Scientist: The starting design is a 67-residue minibinder against a DUF6894 domain-containing protein from Sphingobium.

The target sequence is: MRICVARYFFNMQSEPDLDGTEFDSDKDAKCAAVQFAGSLLAHEPGLISASDSWRLEVADEGGTIIYALTVAANDVPPGRPSFAT

The binder starts as: SSWKEEVKEILEEIGERKSPLHRRIINILIENGATPSDIENAINIFGKKEKEKFERVKRILEREAAQ

Computed backbone of the complex, before any changes:
């Protein structure tokens, strides 16, 4: 038996998701977004450069962004002490 | 072998008419030799509508790993 399902759109920069995907809840869609990002980063590490970031947005059918995942990385200048010191 | 072609065909069917981002995941699974664990993660990404097709892929992968 299906309970409440909704359609969610996973948009990355200029690559819109036109069809969307059904999940039982916002929580499940957000989990999917994290797994999506993990898989892409593992196989396409070039998505992150030293000064760049990328962003994955989850939108509902009304077009409301309900979740955004941003991954950024940057160099750290030499000589800065670690928190563990 | 014919089981690798069967897996590829099912995965390509799932990716047909999907967003470019979803198709990237499908190509990763095809090119890197998906494990059953990879398929479980894909079910979560692609949602319940594709679950049955992913389960077929998973069963093939598990059968071949047992040999």
């Amino acid at each position: 038996m299906r309970i409440c399902v909704a359609r969610y759109f996973f948009n990355m920069q200029s690559e819109p998701d036109l069809d969307g995907t059904e999940f039982d809840s916002d929580k499940d869609a957000k989990c999917a977004a994290v797994q999506f990002a993990g898989s892409l980063l593992a196989h396409e590490p070039g998505l992150i450069s030293a000064s760049d970031s990328w962003r994955l947005e989850v939108a509902d059918e009304g077009g409301t962004i309900i979740y955004a995942l941003t991954v950024a990385a940057n160099d750290v200048p030499p000589g800065r002490p670690s928190f563990a010191t | 072998s014919s089981w690798k072609e069967e897996v590829k065909e099912i995965l390509e069917e799932i990716g047909e008419r999907k967003s470019p981002l979803h198709r990237r995941i499908i190509n990763i699974l095809i090119e890197n030799g998906a494990t059953p664990s990879d398929i479980e993660n894909a079910i979560n990404i692609f949602g319940k509508k594709e679950k049955e097709k992913f389960e077929r892929v998973k069963r093939i992968l598990e059968r071949e790993a047992a040999q």

How does it sit?

Colleague: The structures here are modeled and every binding effect is a prediction drawn from them, with nothing measured. The binder's second helix lays L21, H22, R24 and I25 across a hydrophobic patch formed by target M12, F36 and L40, while its I28 and N32 meet target H43. Binder R24 also makes a salt bridge with target E44. The binder's loop residue S19 touches target D17, its third helix rests on target Q35 and F36, and its K48 pairs with target D24.

Scientist: For the first round, suppose I28M goes into the binder. What happens to binding?

Colleague: Probably little change, by the prediction. Methionine keeps isoleucine's contact with target H43 and also reaches target S39, but the longer, more flexible chain brings no evident benefit. The starting design remains the running best.

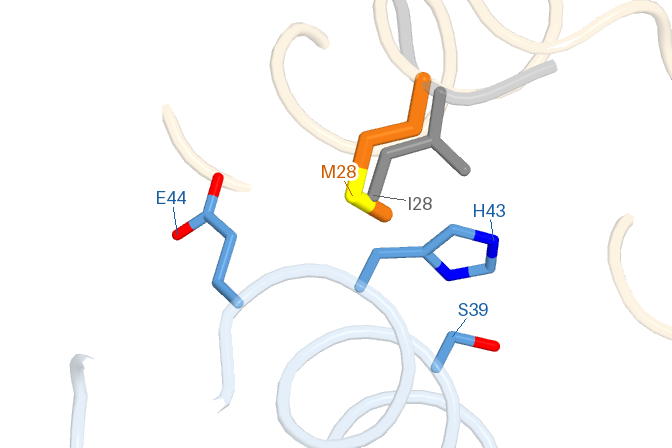
I28M beside target S39, H43 and E44, with the old side chain gray, the new one orange and target residues blue. Each close-up shows one of several predicted models, with close polar atoms joined by dashes; the text follows the consensus of the predictions, so the two can differ.

Scientist: How would L21P change the interaction?

Colleague: It is predicted to strengthen it greatly, and becomes the running best. Leucine touches target M12, F36 and L40; proline gives up L40 but adds target P16 and D17. Binder S19 gains hydrogen bonds to target D17 and the L18 backbone, though binder H22 loses target F36. Proline is well tolerated at the start of a helix, and its compact ring may let the target's loop nestle closer.

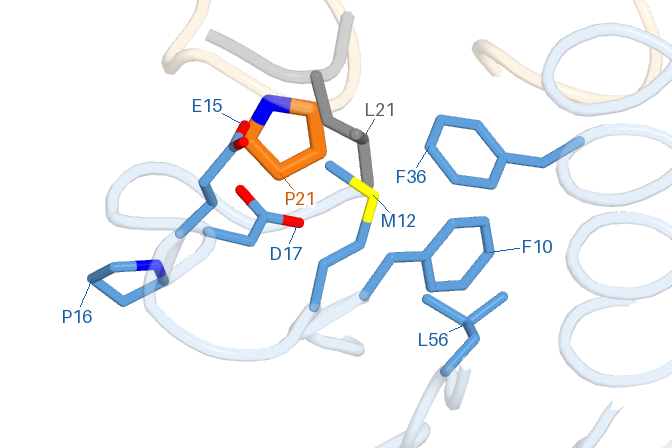
L21P among target M12, E15, P16, D17 and F36.

Scientist: How does a variant with I25L and N32D compare with the running best in affinity?

Colleague: It outperforms it in the prediction, so both replacements carry forward. Leucine retains target F36 and L40 and adds S39. Aspartate hydrogen-bonds to target H43, where asparagine simply rested against it. Either a closer hydrophobic fit or a charged hydrogen-bond acceptor could help, and this round cannot separate them.

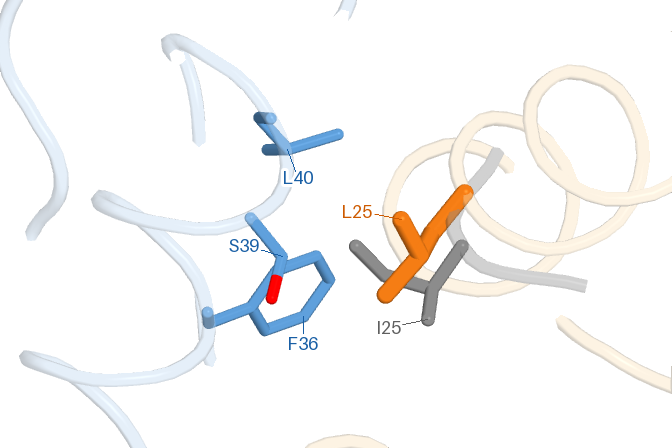
I25L against target F36, S39 and L40.

Scientist: Is the interaction likely to be reinforced by R24P with L29H?

Colleague: No, it is predicted to be severely undermined, and neither is kept. In the running best, R24 forms salt bridges with target E15 and E44, and L29 touches target H43. The variant has no reliable placement, so its contacts are unknown. Proline removes the charge and may distort the second helix, but the histidine could share the blame.

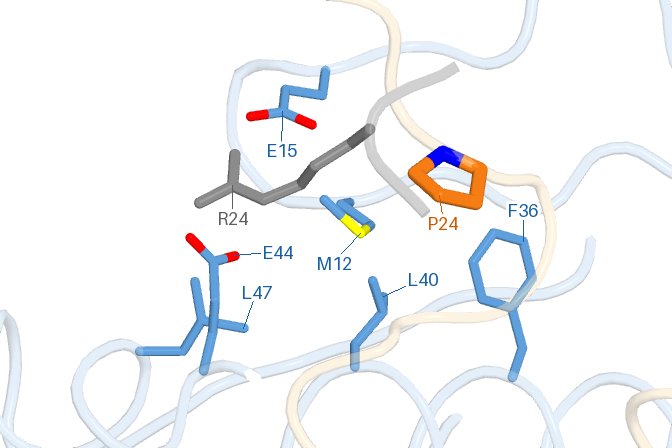
R24P laid onto the earlier design's pose, near target E15, L40 and E44.

Scientist: Would L29F bind better or worse than the running best?

Colleague: Neither; predicted binding is about the same, so leucine stays. Leucine leans on target H43, whereas phenylalanine only grazes it, which suggests that this particular contact contributes little.

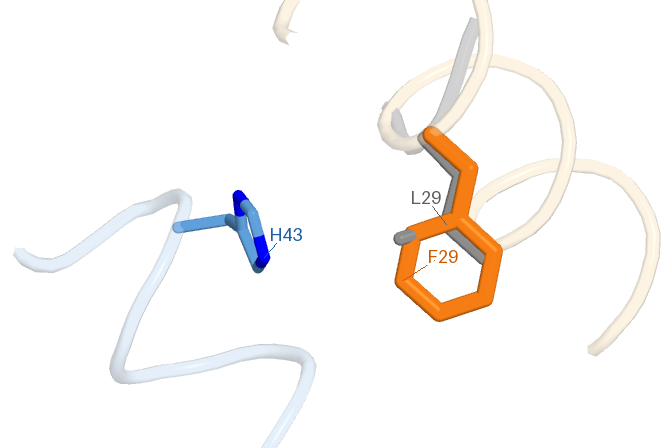
L29F next to target H43.

Scientist: What about G47I for the binder? Worth it?

Colleague: Probably not; binding is predicted to fall sharply, so glycine stays. It sits in the loop after the third helix, just brushing target T21. Isoleucine makes fuller contact there, but binder N44 loses its hydrogen bond to target Q35, and binder H22 and L25 lose target F36 and L40, respectively. The loop may need a backbone shape that a branched residue adopts poorly.

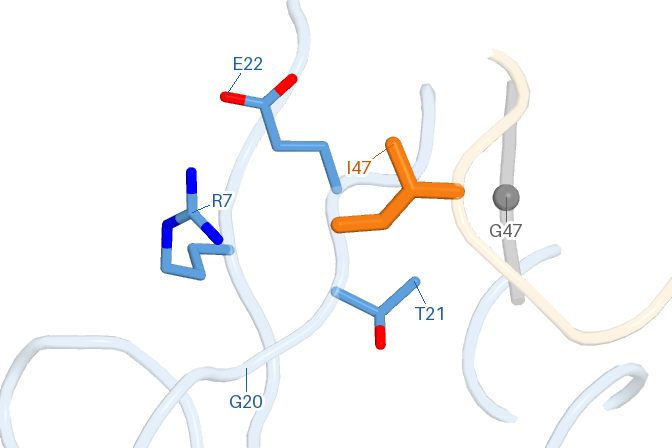
G47I near target R7, G20, T21 and E22.

Scientist: Suppose R24H is introduced. What happens then?

Colleague: Little change in binding is expected, and arginine stays. Histidine replaces the salt bridges to target E15 and E44 with hydrogen bonds to the same pair. A polar side chain that engages both acids seems sufficient.

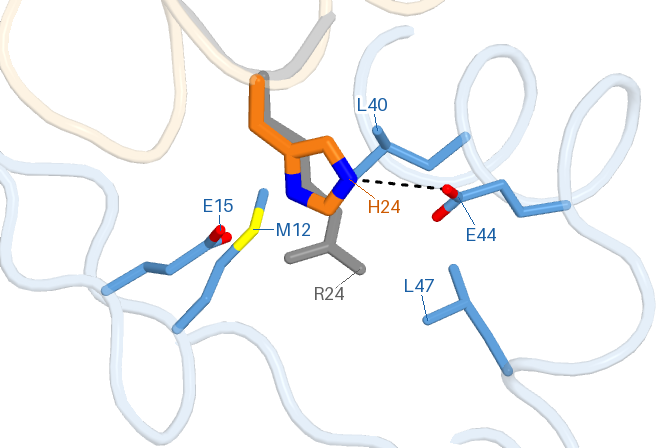
R24H with target E15, L40 and E44.

Scientist: How would P21H change the interaction?

Colleague: It would weaken it, according to the prediction, so proline is retained. Proline now touches target M12, E15, P16, D17 and F36. Histidine keeps M12 and hydrogen-bonds to E15 but loses the rest, while binder S19 loses its bonds to the backbone of target L18 and D19. The new hydrogen bond apparently cannot make up for proline's snug fit.

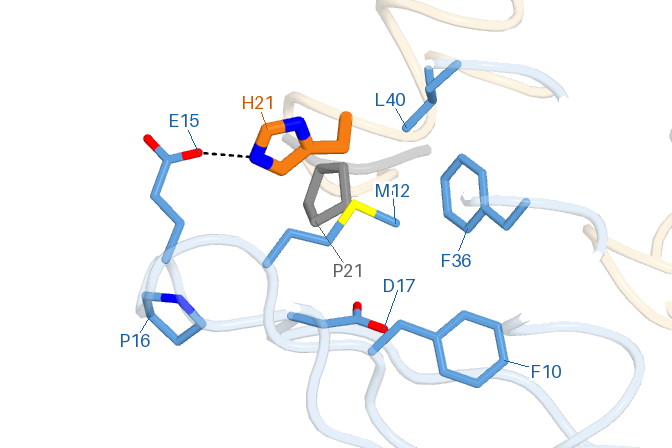
P21H among target M12, E15, P16, D17 and F36.

Scientist: I would like to know how D32E with F46M compares with the running best.

Colleague: Its predicted affinity falls short, and both are dropped. Glutamate preserves the hydrogen bond to target H43 and adds packing, while position 46 in the binder's third helix scarcely reaches target T21 with either side chain. Elsewhere, binder D38 and N44 lose hydrogen bonds to target H43 and Q35, respectively. Those losses may explain the decline, though neither replacement can be singled out.

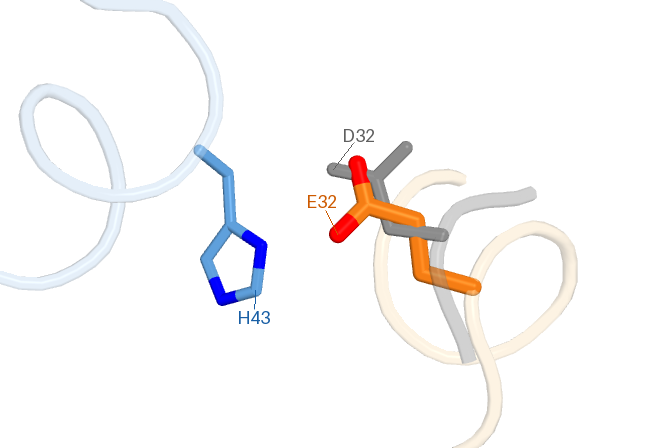
D32E beside target H43.

Scientist: Is R24V likely to reinforce the interaction?

Colleague: No, a large loss is predicted, so arginine remains. Valine cannot pair with target E15 and E44, and lies against target F36 and L40 in a shifted pose. Binder S19 also loses its hold on target L18. Since histidine is tolerated here, polar links to those glutamates plausibly help keep the helix in register.

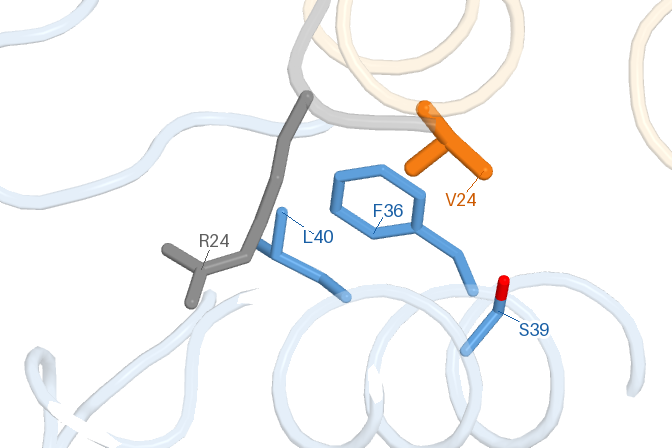
R24V near target F36, S39 and L40, with the old binder laid onto the new pose.

Scientist: Would the H22S variant bind better or worse?

Colleague: Far worse than the running best, by the prediction, so histidine is kept. It now lies against target F10 and F36, while serine makes no lasting contact. The short side chain probably leaves those aromatic rings uncovered.

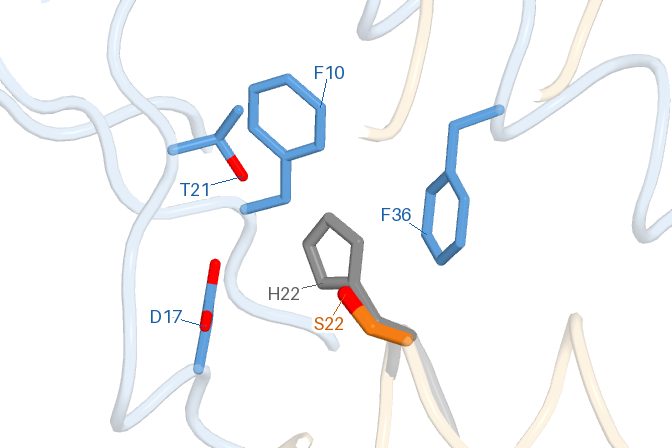
H22S with target F10, D17, T21 and F36.

Scientist: Are N44S and K48R together worth it?

Colleague: Not for binding; no real change is expected, and neither carries forward. Serine in the third helix keeps the hydrogen bond to target Q35, though it loses asparagine's packing. Arginine in the fourth keeps lysine's salt bridge to target D24. Preserving the polar interactions may be why the pair is tolerated.

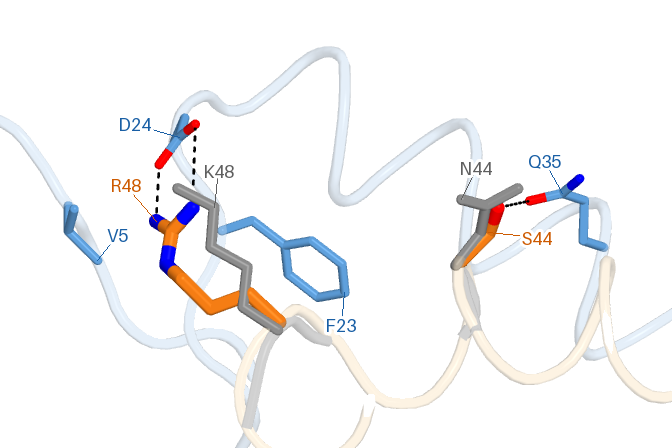
N44S and K48R near target F23, D24 and Q35.

Scientist: Suppose the binder takes I28L. What happens to its binding?

Colleague: It is predicted to improve, making this the running best. Both side chains touch target H43 and E44, but with leucine, binder R24 gains packing against target L40, and binder D32 against target H43. Leucine branches farther from the backbone and generally suits helices better, so it may help its neighbors settle.

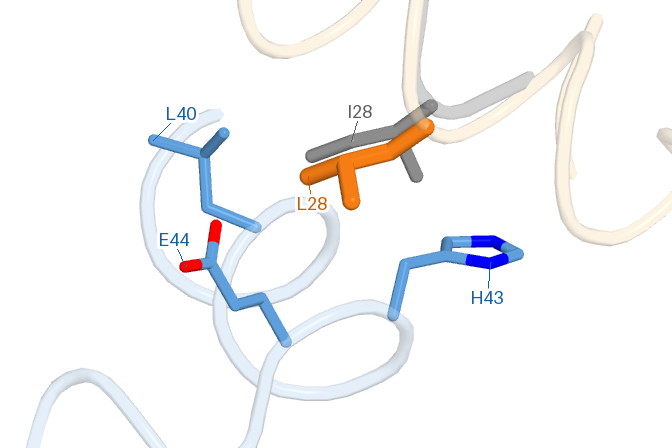
I28L against target L40, H43 and E44.

Scientist: How would L28F then change the interaction?

Colleague: It is expected to weaken it, so leucine stays. The ring adds target L40 to the contacts with target H43 and E44, but binder L25 loses that same L40, and binder L29 loses H43. The extra bulk seems to gain contact at its neighbors' expense.

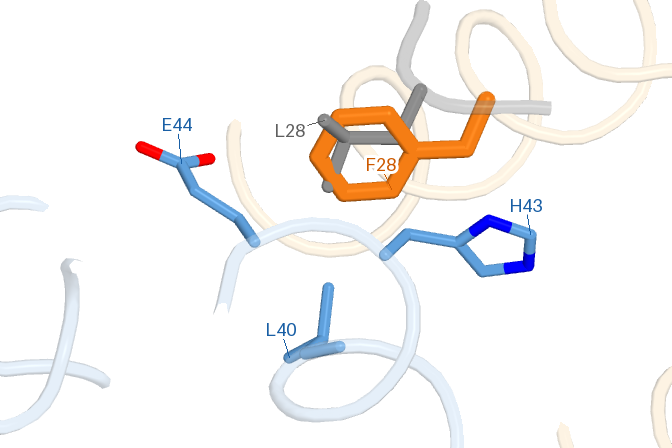
L28F against target L40, H43 and E44.

Scientist: How does L25Y with D38S compare in affinity?

Colleague: It falls far short of the running best in the prediction, and neither is adopted. Tyrosine keeps leucine's contacts with target F36, S39 and L40 and adds a hydrogen bond to S39. Serine, in the third helix, loses aspartate's hydrogen bond to target H43. Crowding by the ring, the missing bond, or both could be responsible.

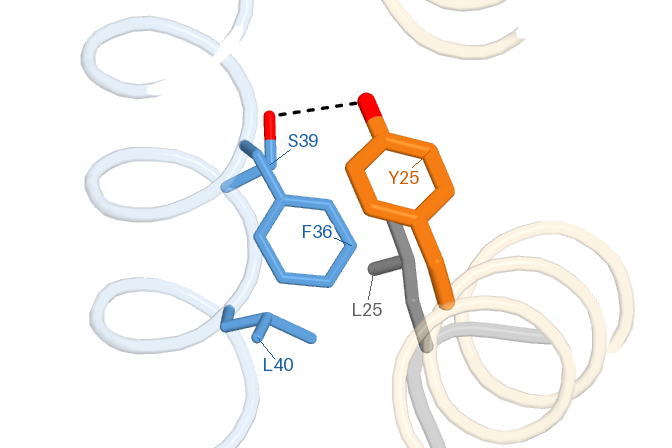
L25Y against target F36, S39 and L40.

Scientist: Is the interaction likely to be reinforced by D38H alone?

Colleague: No, it is predicted to be undermined, so aspartate stays. Histidine still touches target H43 but no longer hydrogen-bonds to it. With no other contacts changing, this suggests that the carboxylate's hydrogen bond matters.

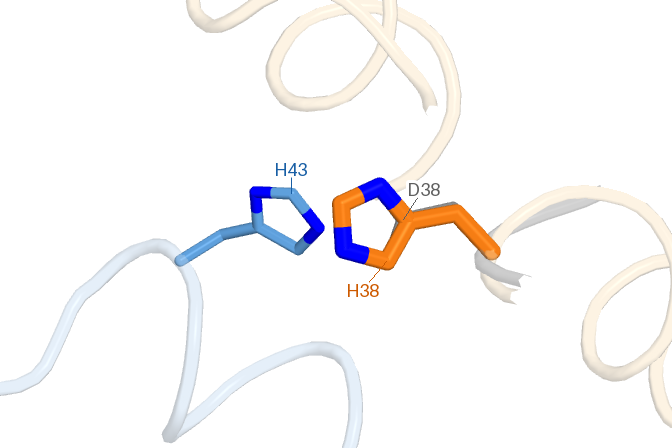
D38H beside target H43.

Scientist: Would P20R bind better or worse than the running best?

Colleague: About the same, as modeled, and proline is kept. Both residues rest against target E15 from the start of the second helix. Arginine forms no salt bridge there, which may be why its charge adds nothing evident.

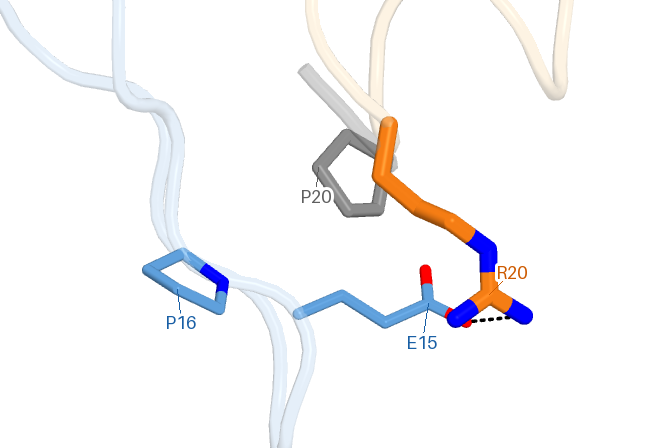
P20R near target E15 and P16.

Scientist: Which design is best overall?

Colleague: The one carrying L21P, I25L, I28L and N32D. It is predicted to bind far better than the start, and its interface is modeled with confidence.

Its sequence is: SSWKEEVKEILEEIGERKSPPHRRLINLLIEDGATPSDIENAINIFGKKEKEKFERVKRILEREAAQ

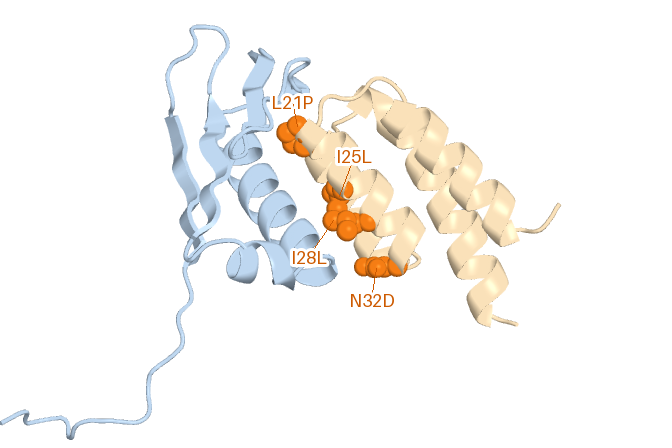
The whole final complex, with the target pale blue, the binder pale orange and side chains that differ from the start as orange spheres.

Scientist: So what does this target want from a binder?

Colleague: The predictions favor a closely fitted second helix. That means proline at binder position 21 against the target's loop, with binder S19 hydrogen-bonding alongside, and histidine at 22 covering target F10 and F36. Position 24 does best with arginine or histidine engaging target E15 and E44. Leucine is favored at 28, and also at 25, though the evidence there comes only from paired replacements. Around target H43, the predictions favor aspartates at binder positions 32 and 38, with clearer support for 38. Glycine is preferred at 47, while 20, 29, 44 and 48 allow some variation.

They argue against shrinking binder position 22, removing the polar group at 24, putting an aromatic ring at 28 or placing a branched residue at 47. An added contact is a poor trade when it disturbs the packing and hydrogen bonds around it.